# Designing an antibody Fv against a PRC-barrel protein

The target is a PRC-barrel domain-containing protein from Dermatophilaceae bacterium Sec6.4.

Target sequence: MTHSDSATLYTLGDRGQAVDGSANDVRGREVRDKDGVGIGRVADLLIDDQEKKVRFLLVEHGGFLGFGDTKTLIPVDAVTKITEHEVFIDQSHERVASAPDYAPDLVDDRDHHTSVYSHYGHTPHWSHDYVSPPRLPFMNPPA

Starting Fv: VH: QVQLQHSGGGLEQPGGSLRISCAASGFTFSKYAMSWVRQAPGKGLQWVSTISSSGDKTHYADSVRGRFTVSRDTSKNMVYLQMNSLRVEDTALYYCVKVYNTLDFWGQGTLVTVSS VL: DIQMTQSPATLSVSPGETVTLSCRASQSIDDKLAWYRHKAGQAPMILVSGASSRGSGAPARFSGSGYGTEFTLTITSLQSEDFAVYYCLQHNELPPTFGQGTKVEVK

The two are predicted to dock like this:
């Protein structure tokens, strides 16, 4: 078993791709915290080009009329439930509000991804002891 | 527990000046924009101003632009509203509000009265 | 500016009833709509954000729905603290604007 430190991530939106099983494309869905409180919306998905797996939700949150609009990555490992209109995560909205901010130049930045995994207490997907979360509808994006 | 503690309200004459303040606790102040909202006696709610988390972006209602200045001091967890050239119609209960996705958490308000 | 029109202006109901309040925007505001409860002498309290997301600390009896121009707030099993004025707020464009309020009072 090889340790992979070289995964290349890209945003699904930048490549203009649709998700396999189009009913399960979670982009645009509301994100809710562990208590059902609204956080924001899924703006995009970050895909591992080597394994063809979704690794992060890119979530837009906090914004009010152009004030405080920020984006952040949430590991797919944090997702607990997906409905037709919503994605639920195992974190509080306060935890998400305090997370490291995302910018487009961080799409493949391993130090940033490490800080995100550490912030949420999840094992990085490149770790040799990583265990993939249970199968979720969006984990296998389109070819 | 989020808390927003108001101070600085009172009575002024038209043309006068007043600064009202709001002290924040129970959240990471530097991460959030802050707003002022007011309610004149017998009237509904009116947005007054918003300041970004860094303090470098501000916006004002047309009725107060040029007369009111919103500011913040992150080291003191304070937001301020400097009100100059006061008018009778500025008489209201002024609320300081934490912003997250919308006007999220409101203080108790401080009363500003402008009369001769 | 976007006008927000609430109806009814006043609603007389008994404790334990279920009520629905309406808010209409003069143009589409997508889901950029919040609901507040305002009891006299107290700070306004957020009930719903994003048209349908229950606010932190808001009781489960409050739910919101709507998109575009038509929005509702539903209160199941009214409690004594629910007799208050309710406001909707649009924040899709500057300036953010409130509805005129719906007063919910005891029958």
């Amino acid at each position: 078993m090889t340790h992979s430190d070289s995964a290349t991530l890209y945003t699904l939106g930048d490549r203009g791709q649709a998700v396999d099983g189009s009913a399960n494309d979670v982009r645009g869905r509301e994100v809710r915290d562990k208590d059902g409180v609204g956080i924001g919306r899924v703006a995009d998905l970050l895909i591992d080009d080597q394994e063809k797996k979704v690794r992060f939700l890119l979530v837009e949150h906090g914004g009010f009329l152009g004030f405080g609009d920020t984006k952040t990555l949430i590991p797919v490992d944090a997702v607990t439930k997906i409905t037709e209109h919503e994605v639920f995560i195992d974190q509080s909205h306060e935890r998400v509000a305090s997370a490291p901010d995302y910018a487009p130049d961080l799409v493949d930045d391993r130090d940033h991804h490490t800080s995100v995994y550490s912030h949420y207490g999840h094992t990085p997907h490149w770790s040799h002891d990583y265990v993939s979360p249970p199968r979720l509808p969006f984990m296998n994006p389109p070819a | 527990q989020v808390q927003l503690q108001h101070s600085g309200g009172g009575l002024e004459q038209p043309g006068g000046s007043l600064r009202i303040s709001c002290a924040a606790s129970g959240f990471t102040f530097s991460k959030y924009a802050m707003s002022w909202v007011r309610q004149a006696p017998g009237k509904g709610l009116q947005w007054v101003s918003t300041i970004s988390s860094s303090g470098d972006k501000t916006h004002y209602a047309d009725s107060v632009r040029g007369r009111f200045t919103v500011s913040r001091d992150t080291s003191k967890n304070m937001v301020y509203l400097q009100m100059n050239s006061l008018r009778v119609e500025d008489t209201a209960l002024y609320y300081c509000v934490k912003v997250y996705n919308t006007l999220d958490f409101w203080g108790q308000g401080t009363l500003v009265t402008v009369s001769s | 500016d976007i006008q927000m029109t609430q109806s009814p202006a006043t609603l007389s109901v008994s404790p334990g009833e279920t009520v629905t309040l309406s808010c209409r925007a003069s143009q589409s505001i997508d889901d950029k709509l919040a609901w507040y409860r305002h009891k006299a002498g107290q700070a306004p309290m957020i009930l719903v954000s994003g048209a349908s997301s229950r606010g932190s600390g808001a009781p489960a009896r409050f739910s919101g729905s709507g998109y575009g121009t038509e929005f509702t707030l539903t209160i199941t099993s009214l409690q004594s603290e629910d007799f208050a004025v309710y406001y909707c707020l649009q924040h899709n464009e500057l300036p953010p604007t409130f509805g005129q309020g719906t007063k919910v009072e005891v029958k």

Every structure and effect on binding described here is a computed prediction, and none has been measured.

## 1. H:A33W/L:P96F

H:A33W/L:P96F is a probable impairment relative to the starting design, our first template. (H: and L: mark the antibody's heavy and light chains, target residues have no prefix, and each chain is numbered sequentially.)

In CDR-H1, H:A33 only grazes F67, whereas tryptophan lies against G63, F64 and F67. In CDR-L3, L:F96 keeps the proline's contacts with F64 and L65. The pose shifts, however: H:T50 and H:S52 leave F67, and H:K57 loses its hydrogen bond to the G66 backbone. Although new contacts form elsewhere, the added bulk seems to unseat this target loop from CDR-H2. Neither change is kept.

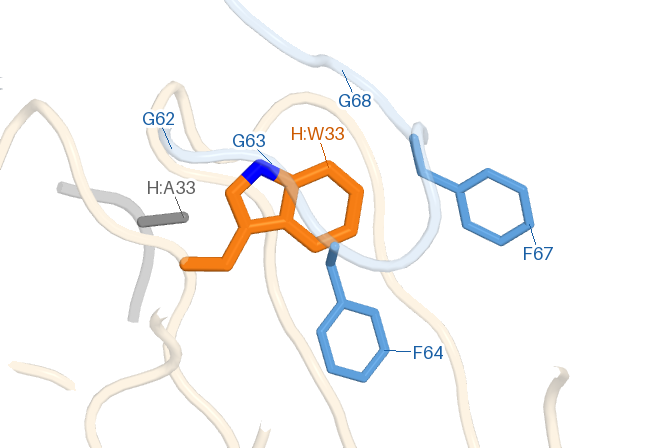
H:A33W beside G63, F64 and F67, with the old side chain in gray, the new one in orange and target residues in blue. Here and below, any dashes link polar atoms that lie close in one sampled model; the text follows the consensus of the predictions, so the two can differ.

## 2. L:S56L/L:L94F

Predicted binding after L:S56L/L:L94F is about the same. Leucine in CDR-L2 rests on H93, which the serine hardly reaches, and phenylalanine in CDR-L3 adds F67 to the existing contact with L65. Meanwhile, L:D31 loses its salt bridge with R41. The gains and the loss may cancel, and the template stays.

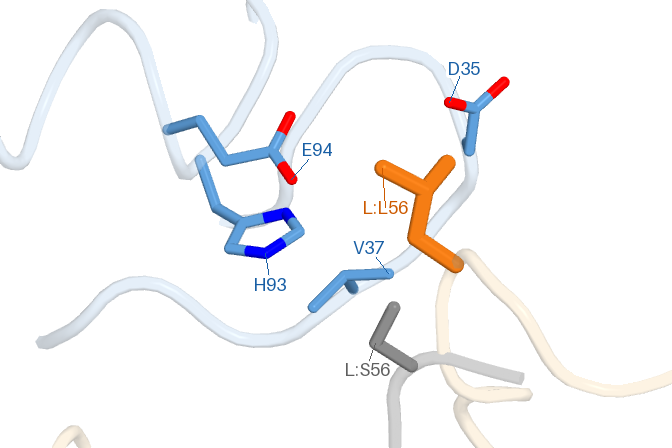
L:S56L with D35, V37, H93 and E94.

## 3. H:Y32I

Under H:Y32I, interaction with the target is predicted to be favoured. Both tyrosine and isoleucine at this CDR-H1 position merely brush A97, so the contacts do not explain the gain. The smaller side chain may fit more easily beside the target's helix. This mutant becomes the template.

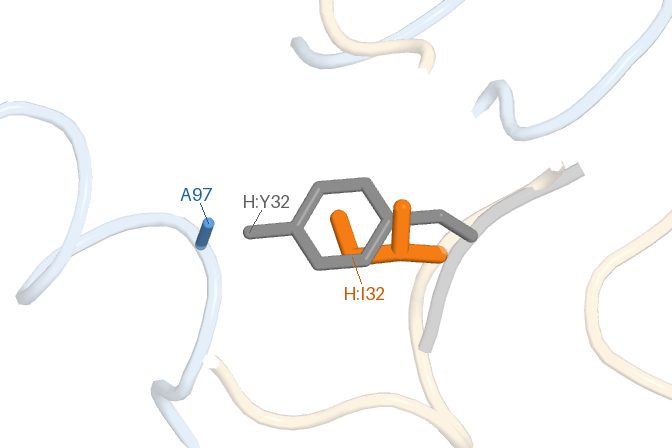
H:Y32I next to A97.

## 4. H:I32R

With H:I32R in place, the binder is expected to match the template. Arginine forms a hydrogen bond to the A97 backbone, but neighbouring H:K31 comes away from S98. A new hydrogen bond need not be a net gain, since polar groups must give up water to make it. H:I32 stays.

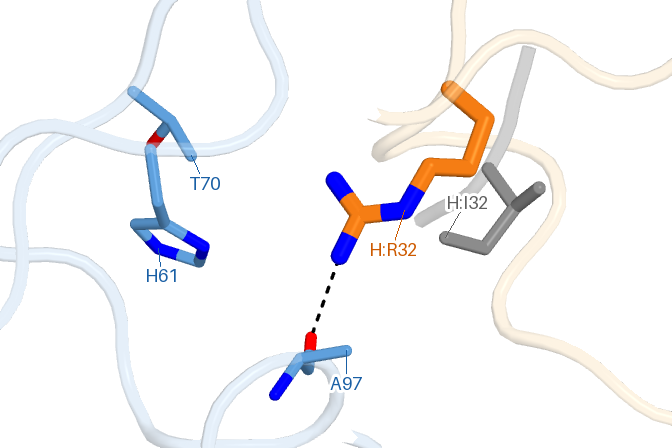
H:I32R with H61, T70 and A97.

## 5. H:T102A

If H:T102A is tested, it should come out level with the template. This CDR-H3 threonine skims F64, and alanine sits just as loosely by G63 and F64. The threonine's hydroxyl and methyl groups apparently contribute little. The change is not carried forward.

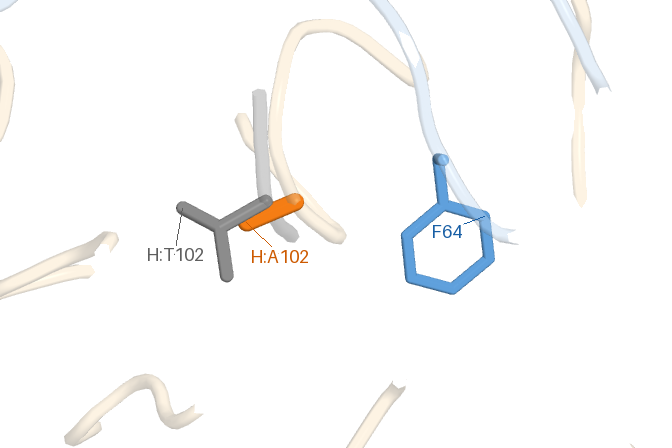
H:T102A beside F64.

## 6. H:Y100H/L:S53G

H:Y100H/L:S53G is predicted to be a large impairment. In CDR-H3, H:Y100 hydrogen-bonds to H61 and nestles among H61, G62, H93 and A97, while histidine retains only G62. In CDR-L2, glycine removes the hydrogen bond from L:S53 to R32. Packing of H:K31 on S98 and of H:N101 on G62 also disappears.

Histidine is probably too short to span the tyrosine's site, though the two changes cannot be judged separately. Both are discarded.

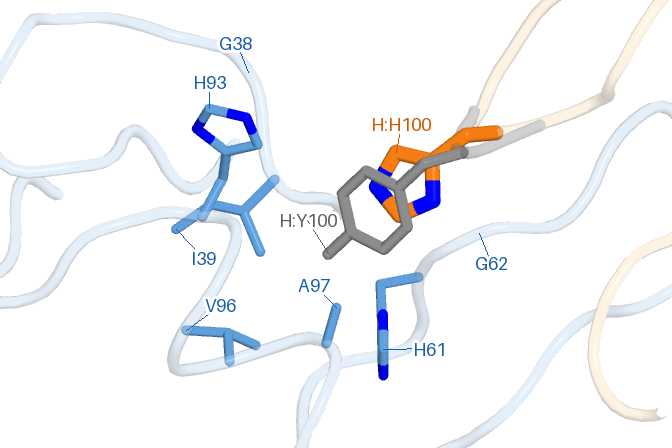
H:Y100H among H61, G62, H93 and A97.

## 7. H:I32Y/H:K57L

Modelled binding after H:I32Y/H:K57L is weaker. The restored tyrosine leans on A97. Leucine in CDR-H2 still meets F67, but cannot supply the lysine's hydrogen bond to the G66 backbone. Undoing the gain of mutant 3 could be enough to account for the result, so the cost of losing that bond is uncertain. The template is unchanged.

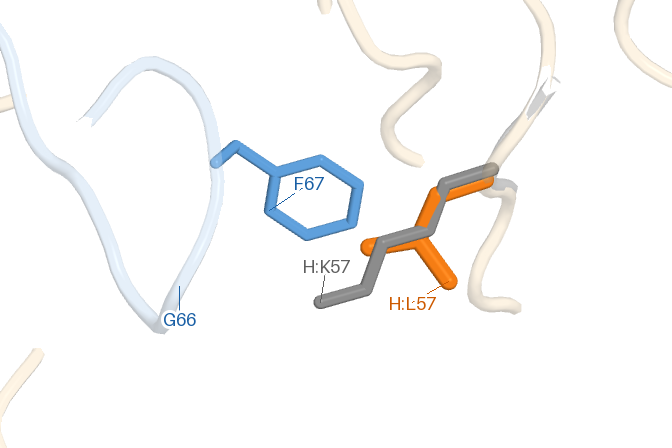
H:K57L with G66 and F67.

## 8. H:K98T/L:R54K

Under H:K98T/L:R54K, interaction is predicted to be strongly disfavoured. H:K98 in CDR-H3 lies just within reach of E94, and threonine makes no lasting contact. In CDR-L2, lysine loses the arginine's hydrogen bond to the D35 backbone and only grazes G36.

Further along CDR-H3, H:Y100 leaves G62, and H:N101 loses its side-chain hydrogen bonds to the I39 and G62 backbone. One reading is that H:K98 helps hold this loop in shape, but it is never changed alone. Neither change is kept.

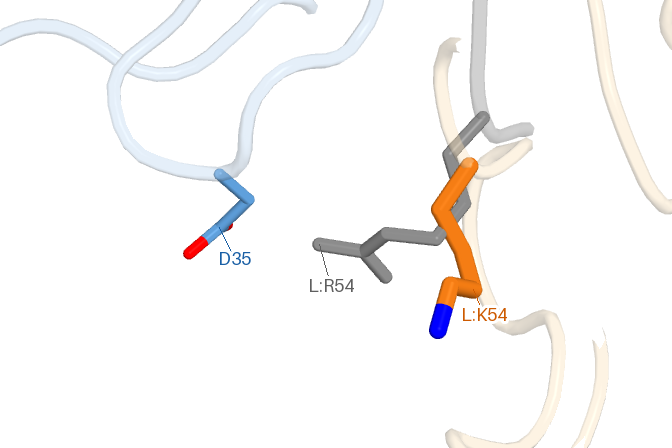
L:R54K near D35.

## 9. H:S52N

With H:S52N in place, the binder should perform much like the template. Serine and asparagine both sit against F67, and the longer amide finds no new partner. The template keeps its CDR-H2 serine.

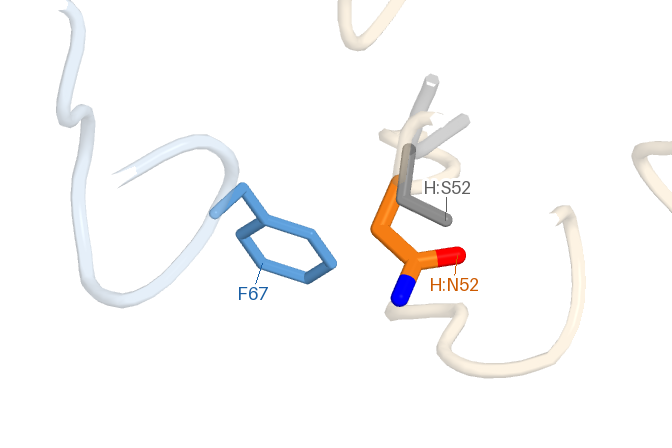
H:S52N beside F67.

## 10. H:N101F

If H:N101F is tested, it is expected to fall behind the template. The asparagine side chain in CDR-H3 hydrogen-bonds to the backbone of I39 and G62. Phenylalanine cannot do this and lies over G38 and G40 instead, although the main-chain bond to G62 survives.

New contacts from H:Y100 to I39 and from H:D104 to H93 do not make up the difference. This single change suggests that the target's accessible, glycine-rich backbone is better served by a small polar partner than by a hydrophobic ring. H:N101 stays.

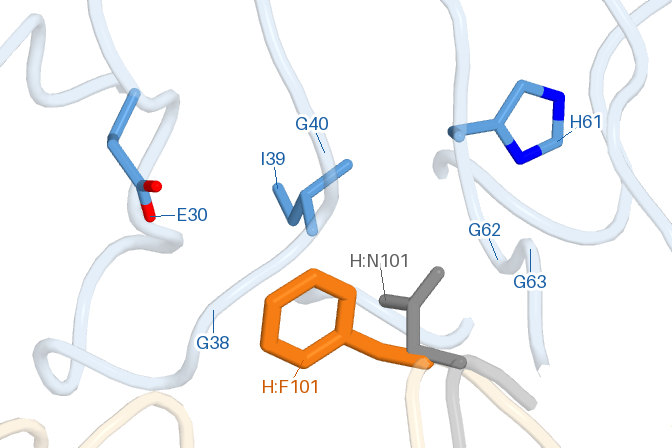
H:N101F with G38, I39, G40 and G62.

## 11. L:S52A

L:S52A is a probable wash. Serine and alanine are both at the fringe of R32, so this CDR-L2 hydroxyl seems dispensable. The template remains as it is.

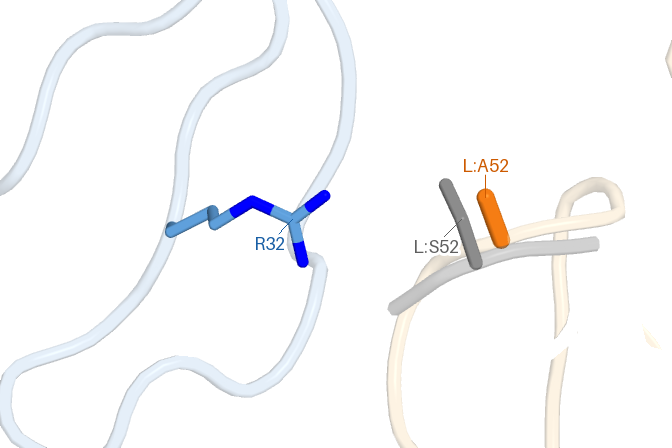
L:S52A near R32.

## 12. H:N101R/L:H91L

Computed binding after H:N101R/L:H91L is much weaker. Arginine gains a salt bridge with E30 and stretches along I39, G40 and G62, but it also approaches the positive charge of R41. The asparagine's hydrogen bonds to I39 and G62 vanish, and the main chain pairs with G63 instead. In CDR-L3, leucine keeps the histidine's contact with F64 but loses L65.

The salt bridge apparently cannot pay for the combined repulsion, lost bonds and reduced packing. Both changes are dropped.

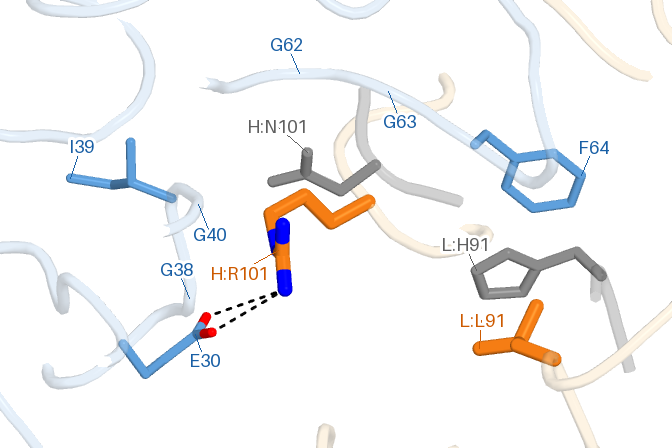
H:N101R/L:H91L with E30, I39, G40, G62, G63 and F64.

## 13. H:S52D

Under H:S52D, interaction should be essentially unaffected. Aspartate rests against F67 as serine and asparagine do, which suggests that this position accepts small polar side chains with or without a negative charge. H:S52 is retained.

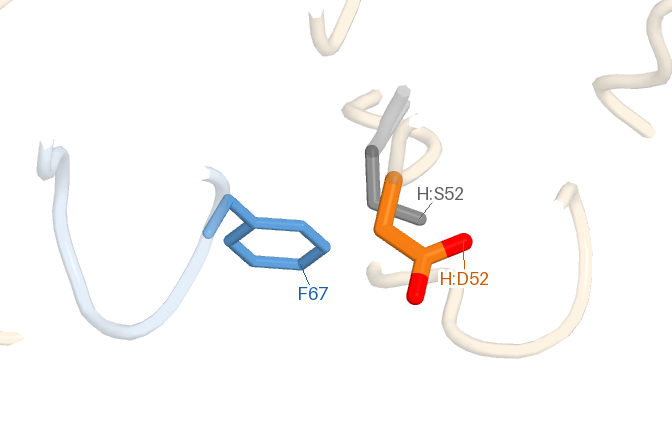
H:S52D beside F67.

## 14. H:T102Y

With H:T102Y in place, the binder is predicted to match the template. Even this large ring makes only glancing contact with V37 and F64. Together with the alanine mutant, it suggests that side-chain size matters little here. The template keeps threonine.

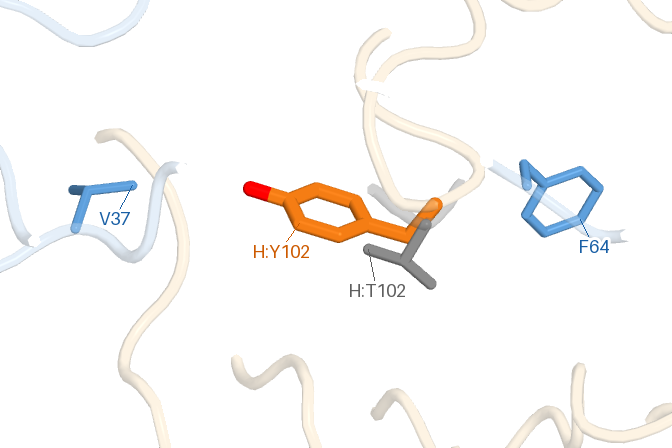
H:T102Y with V37 and F64.

## 15. H:T58Y/L:G55T

If H:T58Y/L:G55T is tested, it should come out behind the template. Before and after, the CDR-H2 position scarcely reaches F67 and the CDR-L2 position scarcely reaches V37. H:K31 loses S98, but that also happens in mutant 4 without a net cost, so the contacts leave this result unexplained. Replacing glycine with a branched residue might strain the loop. Neither change is adopted.

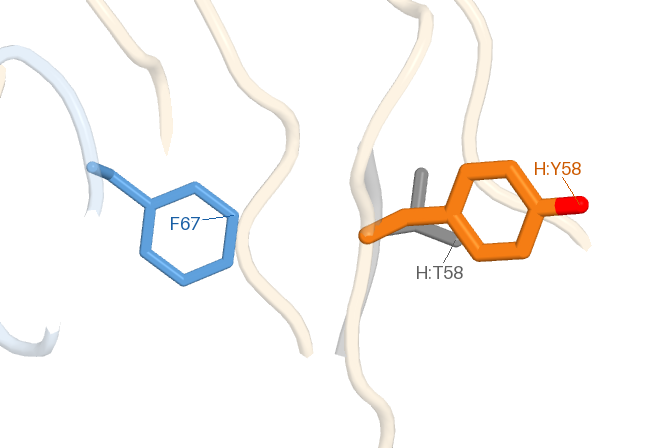
H:T58Y near F67.

## 16. H:T28N/H:Y100L

H:T28N/H:Y100L is a probable impairment, and a severe one. The mutant cannot be placed reliably on the target, so its contacts are unknown. In the template, H:T28 in CDR-H1 only brushes S98, whereas H:Y100 bridges H61 and the helix bearing H93 and A97. Leucine has neither the ring nor the hydroxyl, making it the likelier cause, although it is not tried alone. The template stands.

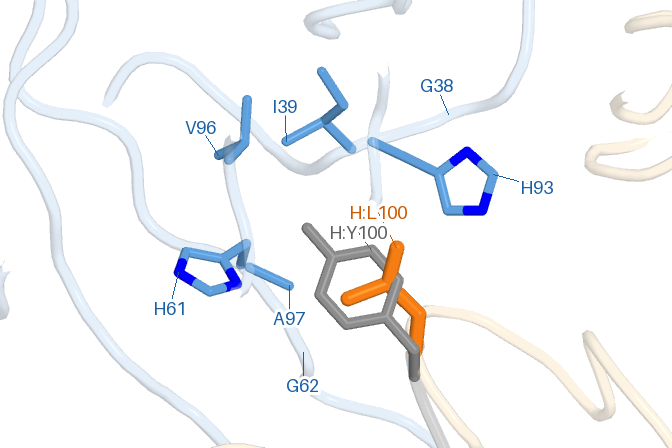
H:Y100L with H61, G62, H93 and A97.

## 17. H:H59V/L:R54F

Predicted binding after H:H59V/L:R54F is stronger. Valine in CDR-H2 takes over the histidine's contact with F67. Phenylalanine in CDR-L2 trades the arginine's hydrogen bond to the D35 backbone for packing against G36. The gain comes despite H:D104 now lying near the similarly charged E94.

Valine may be a better nonpolar partner for F67, and glycine leaves room for a ring to lie flat, but either change could be responsible. The bond to D35 appears dispensable, which adds to the suspicion of H:K98T in mutant 8. Both changes join the template.

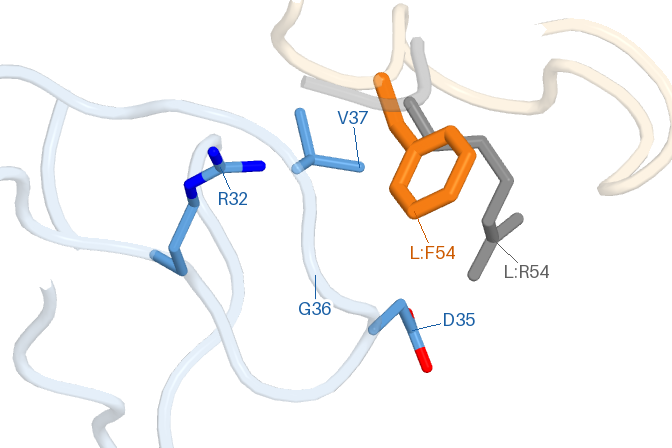
L:R54F with R32, D35, G36 and V37.

## What this target wants from a binder

The best design carries H:Y32I/H:H59V/L:R54F and is predicted to be far better than the start, with moderate confidence in its modelled interface.

Best design: VH: QVQLQHSGGGLEQPGGSLRISCAASGFTFSKIAMSWVRQAPGKGLQWVSTISSSGDKTVYADSVRGRFTVSRDTSKNMVYLQMNSLRVEDTALYYCVKVYNTLDFWGQGTLVTVSS VL: DIQMTQSPATLSVSPGETVTLSCRASQSIDDKLAWYRHKAGQAPMILVSGASSFGSGAPARFSGSGYGTEFTLTITSLQSEDFAVYYCLQHNELPPTFGQGTKVEVK

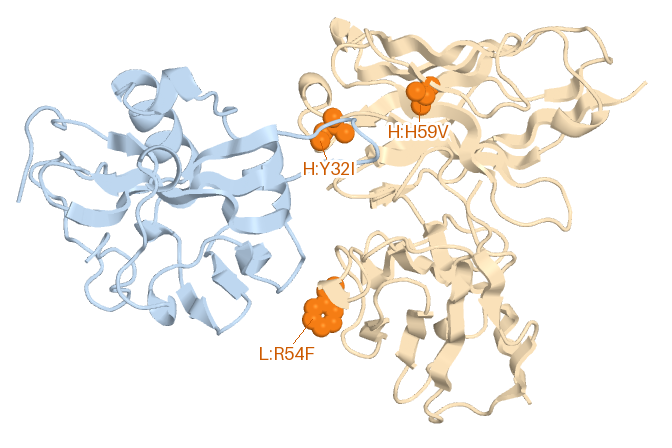
The whole complex, with the target in pale blue, the binder in pale orange and the side chains of H:Y32I/H:H59V/L:R54F as orange spheres.

The predictions favour preserving the core of CDR-H3. H:Y100 supplies an aromatic ring and a hydrogen bond between H61 and the helix, and H:N101 supplies a small amide for the backbone of I39 and G62. H:K98 provides a positive charge that pairs with E94 in the best design. Every mutant that replaces one of these fares worse, though only H:N101 is changed alone.

They also favour a close fit around the hydrophobic loop residues F64, L65 and F67. H:V99, H:L103, L:H91, L:L94 and L:P96 form a largely nonpolar surface for F64 and L65. H:T50, H:S52, H:K57 and H:V59 surround F67, and the lysine also reaches the G66 backbone.

The predicted gains come from nonpolar side chains around this core: H:I32 near A97, and H:V59 together with L:F54. Positions H:S52, H:T102 and L:S52 tolerate the substitutions tried but gain nothing from them. The predictions argue against crowding the hydrophobic loop with large rings at both H:A33 and L:P96, and against giving up the backbone hydrogen bonds made by CDR-H3 for extra bulk or a salt bridge beside a like charge.